# Redesigning a minibinder for a family 8 glycoside hydrolase

The target is a glycoside hydrolase family 8 protein from Ruminiclostridium cellobioparum.

Target sequence: MLLIMVGRAEIDGENVNKKSNYMDRPFWQKAAGASRQYLHISCDKDTGMAPEYAEFDGTPKKLFRDFQFYSDAYRVAMNIGLDAAWFNKDASLGEIVDRLQVFFSENTTFGQYKAYTIKGEPFDEPAMHSVAIIATNAAGSLAARGKYRLQWVRDFWELPLRKGERRYYDNCLYFFCLLMLAGEYNMYI

Starting binder sequence: MLFYEIFRMKLIEKIEEFLDIFKENGGPDPDDDDDDDFWYKSFIKFLKKVLKILKKRYKKEKKKK

Here is the predicted structure of the unmutated complex.
Amino acid sequence: MLLIMVGRAEIDGENVNKKSNYMDRPFWQKAAGASRQYLHISCDKDTGMAPEYAEFDGTPKKLFRDFQFYSDAYRVAMNIGLDAAWFNKDASLGEIVDRLQVFFSENTTFGQYKAYTIKGEPFDEPAMHSVAIIATNAAGSLAARGKYRLQWVRDFWELPLRKGERRYYDNCLYFFCLLMLAGEYNMYI
Amino acid sequence: MLFYEIFRMKLIEKIEEFLDIFKENGGPDPDDDDDDDFWYKSFIKFLKKVLKILKKRYKKEKKKK
């Protein structure tokens, strides 16, 4: 899973003449684990929700379905958790997960999720992958420090694997998050 | 620290459960025109590899006791 960062760290200013890698689509594919500033910009200040698609300036980008916090956006929380476990370079990213965990703990019924705007406003559309939402919130607890941190890990511990429809995506994320929480992710990726 | 050890044991249990679910339900949804047989097989292969590694490690740790 890639973290996407908009800008370049000016801390490596010695690369100003060597760095001709400009902002285009291949650039985003190289931004794994490095785009921490972009997460601060693109994730909502109140809910911690990231849009599934975003513009360069971090605002939500409208596409076909335009549900904002939906599907691929669920992965942001686990990427923040993994970043904390692997690098621990920016502890403030954990505050994003803190906000996300608060939103789900205080404004939803466990397991009964919808598509949301990044402001947490629900659509009349069930979440496609409720297991992924739970798993990624739990993996995000590797970075989170808020009051629901351990509750999400405990809830994930109790969570059964998905059977039937949509089990492939949900169970893939289930296992990636389980590997992260077990400290085993590095060995296989 | 203690978290990692507990979740490692859970991981073994869940991988075995997952492989059983796939045996019983087959592969990708047969009603889905986006059948990705290669990715599905790759994911199963990956989990079997992880399971083998973890079981070997678990047996080694059990012998210490």
């Amino acid at each position: 899973m890639l973290l996407i960062m908009v800008g370049r760290a000016e801390i490596d200013g010695e690369n100003v003449n060597k760095k001709s890698n400009y902002m285009d689509r291949p650039f985003w594919q190289k931004a794994a684990g490095a785009s921490r500033q972009y997460l601060h910009i693109s994730c909502d200040k109140d809910t911690g929700m990231a849009p599934e698609y975003a513009e360069f300036d971090g605002t939500p980008k409208k596409l076909f379905r335009d549900f904002q916090f939906y599907s691929d956006a669920y992965r942001v929380a686990m990427n923040i958790g993994l970043d904390a476990a692997w690098f621990n370079k920016d502890a403030s990213l954990g505050e994003i997960v803190d906000r996300l965990q608060v939103f789900f703990s205080e404004n939803t019924t466990f397991g009964q999720y919808k598509a949301y705007t990044i402001k947490g406003e629900p659509f009349d559309e069930p979440a496609m992958h409720s297991v992924a939402i739970i798993a990624t919130n739990a993996a995000g607890s590797l970075a989170a420090r808020g009051k629901y941190r351990l509750q999400w890990v405990r809830d994930f511990w109790e969570l059964p694997l998905r059977k039937g429809e949509r089990r492939y995506y949900d169970n893939c994320l289930y296992f990636f998050c389980l590997l992260m929480l077990a400290g085993e992710y590095n060995m296989y990726i | 620290m203690l978290f990692y050890e507990i979740f490692r044991m859970k991981l073994i249990e869940k991988i075995e459960e997952f492989l059983d679910i796939f045996k019983e339900n087959g592969g990708p949804d047969p009603d889905d025109d986006d059948d990705d047989d290669f990715w599905y097989k790759s994911f199963i292969k990956f989990l079997k590899k992880v399971l083998k590694i973890l079981k070997k490690r678990y047996k080694k740790e059990k012998k210490k006791k």

All structures and binding effects here are computed, not measured.

## 1. F7S and N25W

Would you expect the binder mutations F7S and N25W to destabilise the complex?

Prediction: No, its stability likely stays the same.

In the binder's first helix, F7 fills a hydrophobic target patch that includes V153, W157 and L178. Serine makes no lasting contact there. Meanwhile, N25W trades a backbone hydrogen bond to target R167 for packing against K163, G164 and R167. A gain may offset a loss, but the two cannot be separated. The starting binder remains the reference, the best design so far, on which the next is built.

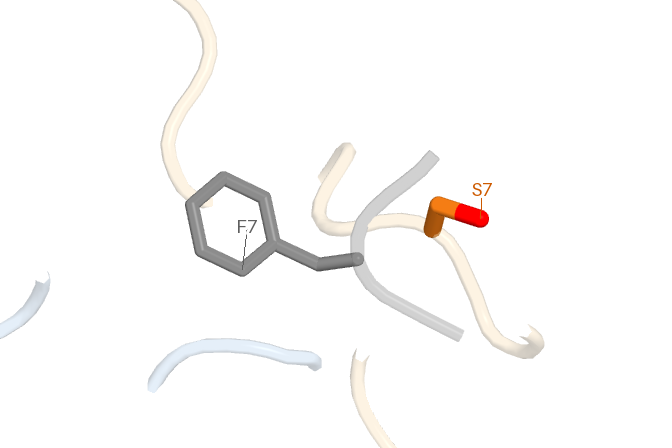
F7S, with the old binder laid onto the new pose, the old side chain gray and the new one orange; target residues, blue in close-ups, are too distant to be drawn here. Here and below, any dashes link polar atoms that lie close in one sampled model; the description keeps to bonds found in a majority of the models.

## 2. W39K and R57K

What impact do W39K and R57K have on binding strength?

Prediction: Binding strength increases.

Binder position 39 only grazes target Y168 with either side chain. In the third helix, K57 keeps arginine's salt bridge to target E184 but loses contact with M187, while binder Y58 gains a hydrogen bond to E184. Better polar pairing around that carboxylate may explain the improvement. Both mutations enter the reference.

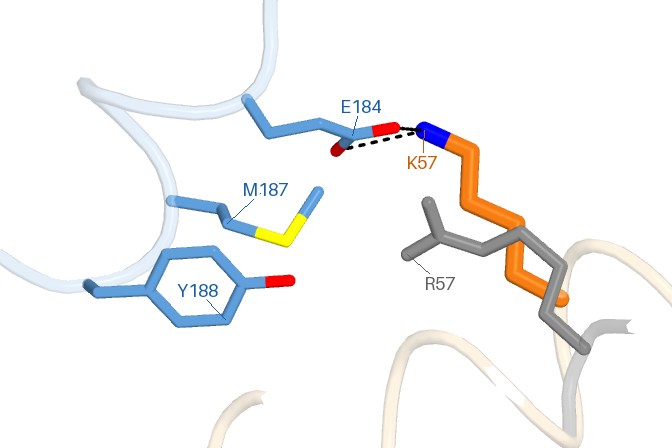
R57K beside target E184, M187 and Y188.

## 3. F3W and I21W

Do F3W and I21W improve, impair or maintain binding?

Prediction: They likely maintain it.

Binder W3 occupies much the same target patch as phenylalanine, around R149, L150 and V153, exchanging L181 for L142. Binder W21 leaves target L161 for K163 and R167. The larger rings seem mainly to redistribute contact, and neither is kept.

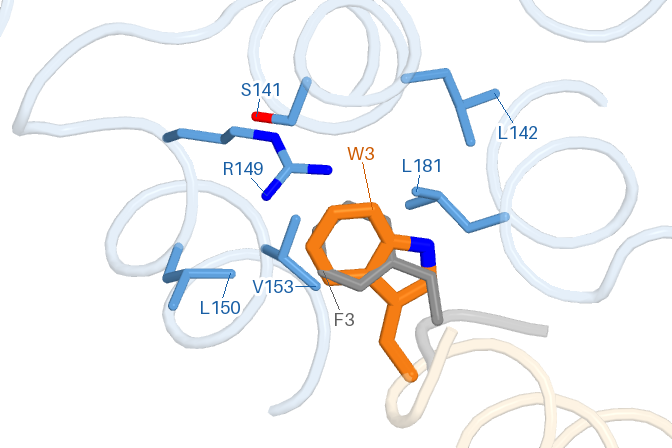
F3W among target S141, L142, R149, L150, V153 and L181.

## 4. Y4E and F18L

Would Y4E and F18L disrupt binding to the target?

Prediction: No, they enhance it.

Binder E4 stays against target A182 and G183, although the packing and backbone hydrogen bond with L181 drop away in this design. Binder L18 retains target N171 and F175 and also reaches L161. Binder F46 and V50 now meet F175 too, so the smaller leucine may let the helices settle around this target ring. Neither mutation can be credited alone, and both are carried forward.

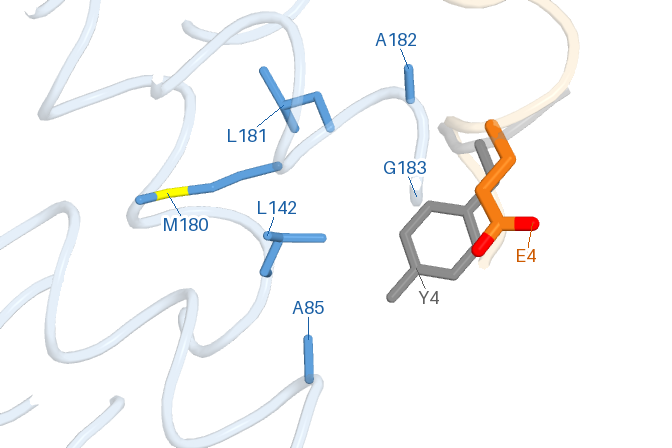
Y4E with nearby target residues, including L181, A182 and G183.

## 5. E4S and I15L

Would you expect E4S and I15L to make the complex less stable?

Prediction: No, stability is likely about the same.

Binder S4 still touches target A182 but no longer G183. At binder position 15, leucine lies against target F175 just as isoleucine does, which suggests that either hydrophobic isomer can serve. The reference is unchanged.

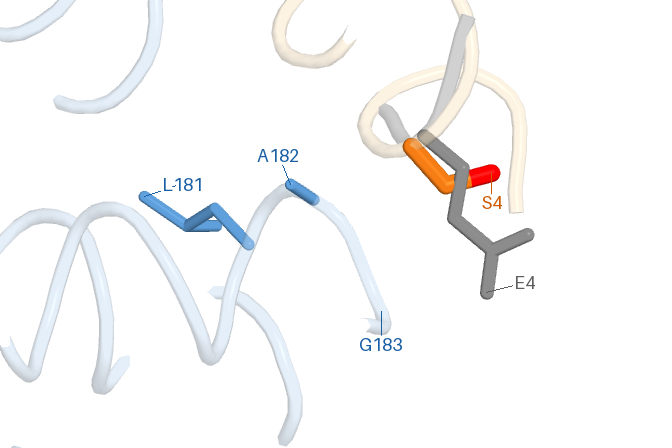
E4S beside target L181, A182 and G183.

## 6. F7M and D33S

How do F7M and D33S affect binding strength?

Prediction: Binding strength decreases.

Binder M7 keeps target W157, L181 and A182 but misses V153, F156 and L178. D33S removes hydrogen bonds to target S71 and H129, along with contact to Y169. Either loss could matter. Since serine at position 7 is tolerated alongside N25W, losing the ring is not a sufficient explanation. Both mutations are dropped.

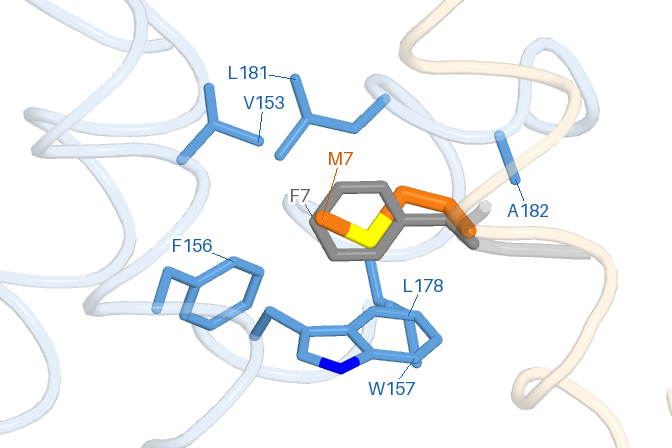
F7M among target V153, F156, W157, L178, L181 and A182.

## 7. F3K and E4A

Would you estimate that F3K and E4A improve, impair or maintain binding?

Prediction: Binding is likely maintained.

Neither new residue holds a steady contact, so binder position 3 gives up the target patch around L150, and position 4 leaves A182 and G183. The pose shifts, and binder N25 and G26 gain backbone hydrogen bonds to target R167, which may compensate. The reference stays as it is.

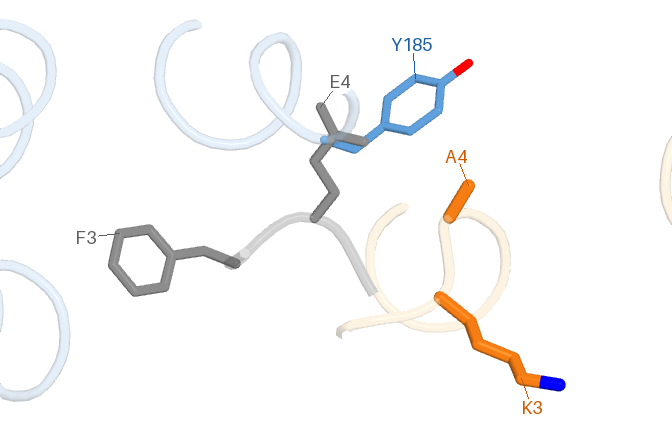
F3K and E4A near target Y185, with the old binder laid onto the new pose.

## 8. F7M and D32I

Would F7M together with D32I disrupt binding?

Prediction: Yes, binding is weakened.

Of the target patch that F7 covers, M7 retains only W157. In the reference, binder loop residue D32 hydrogen-bonds to target H129 and to the backbone of R167, Y168 and Y169. Isoleucine's side chain cannot make such bonds and loses steady contact. Hydrophobic and polar losses may both contribute, and the pair is discarded.

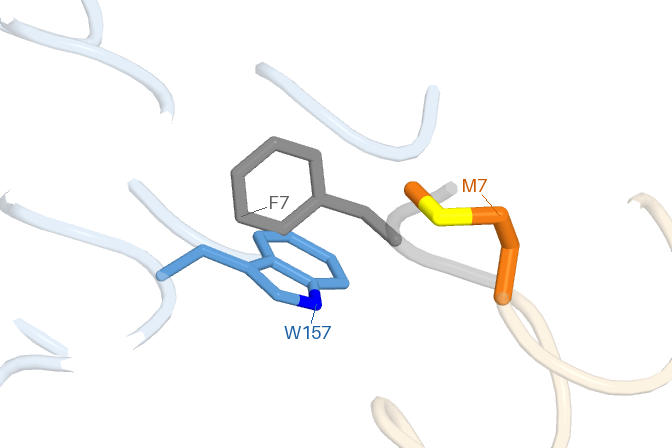
F7M near target W157, with the old binder overlaid on the new pose.

## 9. L11A and V50T

What happens to binding strength with L11A and V50T?

Prediction: It increases.

Binder A11 keeps target L178 but gives up L179 and E184. From the third helix, T50 holds valine's contact with target F175 and picks up L179. Trimming position 11 may make room for that helix, although the mutations are not tested separately. This design becomes the reference.

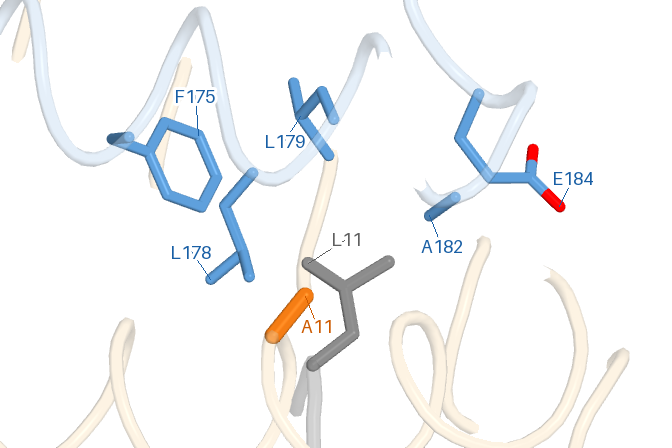
L11A with target F175, L178, L179, A182 and E184.

## 10. F46L

Does F46L improve, impair or maintain binding?

Prediction: It likely improves binding.

Binder F46 touches target F175, F176, L179 and I189, whereas leucine keeps only F175 and F176. The shrinking footprint does not itself explain the gain, but a smaller aliphatic side chain may fit more comfortably against these rings. L46 joins the reference.

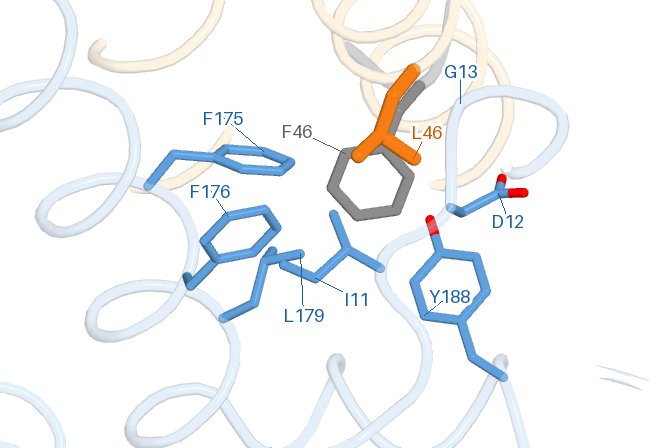
F46L with surrounding target residues, including F175, F176, L179 and Y188.

## 11. K10H and A11V

Would you expect K10H and A11V to destabilise the complex?

Prediction: Yes, the complex is likely destabilised.

Binder H10 rests on target W157, as lysine does. V11 sits against target L178, which alanine only brushes in the current reference. Farther along, binder N25 and G26 lose their backbone hydrogen bonds to target R167, while D29 gains contact there. Valine is bulkier and less suited to a helix than alanine, so it may disturb the fit, though histidine could also be responsible. Neither is kept.

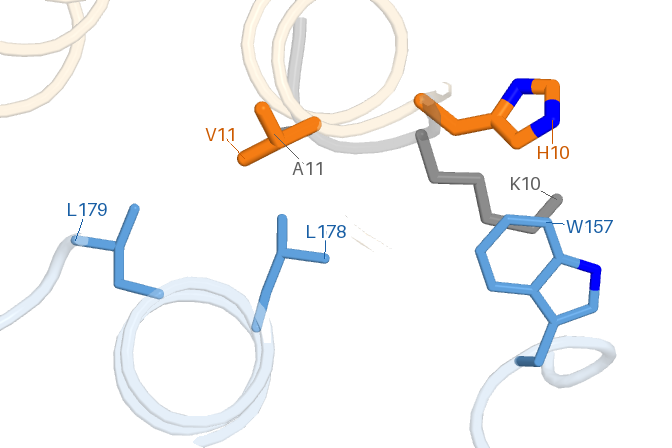
K10H and A11V beside target W157, L178 and L179.

## 12. F43H

What is the impact of F43H on binding strength?

Prediction: Binding strength decreases sharply.

Binder F43 nestles among target Y168, C172, F175 and F176. Histidine touches only Y168, to which it also forms a hydrogen bond. That bond apparently cannot repay the loss of a nonpolar ring in this largely hydrophobic site. The reference keeps F43.

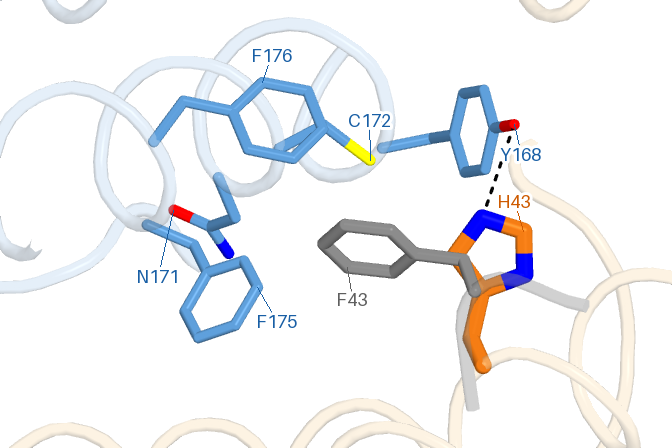
F43H among target Y168, N171, C172, F175 and F176.

## 13. A11V and I21L

Is binding improved, impaired or maintained by A11V and I21L?

Prediction: It is likely impaired.

Binder L21 preserves isoleucine's contacts with target L161 and K163. V11 again presses against target L178, and binder N25 and G26 again lose their bonds to R167. The repetition points toward valine, although it is never tested alone. The reference stands.

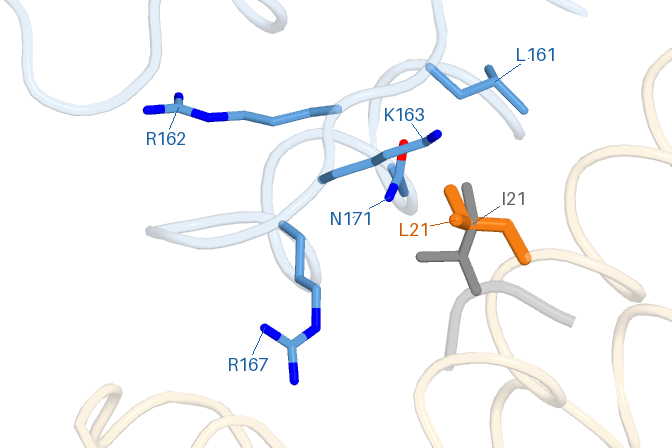
I21L with target L161, R162, K163, R167 and N171.

## 14. L2S and Y40E

Would L2S and Y40E disrupt binding to the target?

Prediction: Yes, binding is strongly disrupted.

Binder position 2 has no stable target contact before or after. Binder Y40 lies against target Y168 and makes a backbone hydrogen bond to it. Glutamate keeps the contact but loses the bond, forming a salt bridge with target R167 instead. This looks like a poor exchange, though L2S may contribute. Both are rejected.

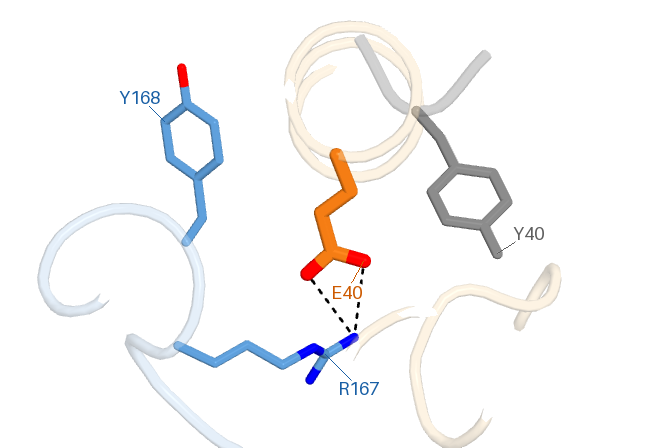
Y40E beside target R167 and Y168, with the old binder laid onto the new pose.

## 15. Y40E

Would you expect Y40E alone to destabilise the complex?

Prediction: Yes, the complex is likely less stable.

Binder E40 again pairs with target R167, this time losing both the packing and the hydrogen bond with Y168. The site appears to prefer tyrosine to a new charge pair. The drop is smaller than with L2S included, suggesting a cost at position 2 that no direct contact explains. Y40 stays.

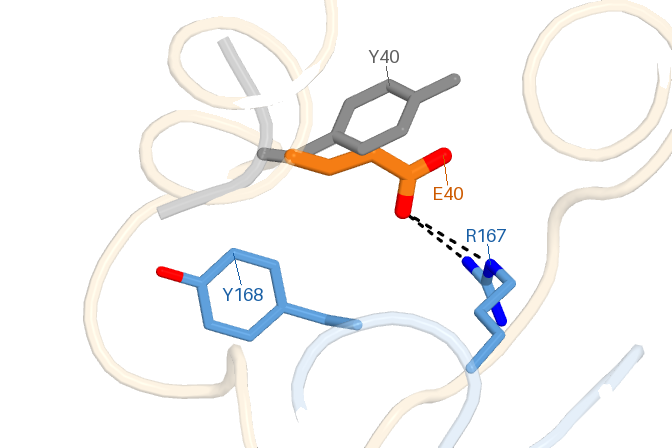
Y40E with target R167 and Y168, the old binder overlaid on the new pose.

## 16. N25A

How does N25A change binding strength?

Prediction: Binding strength decreases.

At the end of the binder's first helix, A25 still touches target R167, but the backbone hydrogen bonds to it from positions 25 and 26 disappear, and G27 makes one instead. Binder P28 also leaves target Y168, and binder D32 loses its bond to H129. Asparagine may help position this loop, though it seems replaceable in design 1, where tryptophan offers broader packing. N25 is retained.

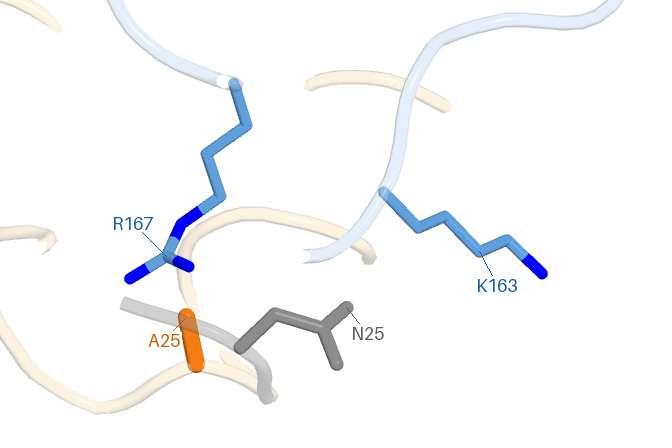
N25A beside target K163 and R167.

## What the predictions favor

The best binder is design 10, which carries Y4E, L11A, F18L, W39K, F46L, V50T and R57K. It is predicted to bind far better than the start, and its interface is modelled with confidence.

Final binder sequence: MLFEEIFRMKAIEKIEELLDIFKENGGPDPDDDDDDDFKYKSFIKLLKKTLKILKKKYKKEKKKK

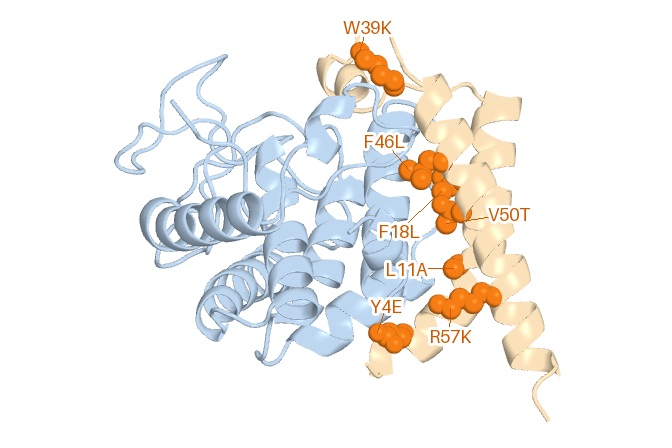
The whole final complex, with the target pale blue, the binder pale orange and the side chains that differ from the start as orange spheres.

The predictions favor a well-fitted hydrophobic face over target C172, F175, F176 and L178. The clearest preferences are for phenylalanine over histidine at binder position 43 and leucine over phenylalanine at 46. Binder A11, L18 and T50 also suit this face, though each arrives with a partner mutation. Binder F3 and F7 cover the target surface around V153, but each can be lost without net cost in a design that gains contacts elsewhere.

Around target R167 and Y168, the predictions favor binder Y40 and N25, with aspartates in the stretch from 32 to 37 reaching target S71, R75 and H129. At target E184, the best design offers positive charges from R8 and K57 and a hydrogen bond from Y58.

The predictions argue against histidine at binder position 43, glutamate at 40 and alanine at 25. Paired mutations also caution, less certainly, against valine at 11, methionine at 7, serine at 2 and removing D32 or D33. On this target, a new hydrogen bond or salt bridge is not expected to make up for the aromatic packing at positions 40 and 43.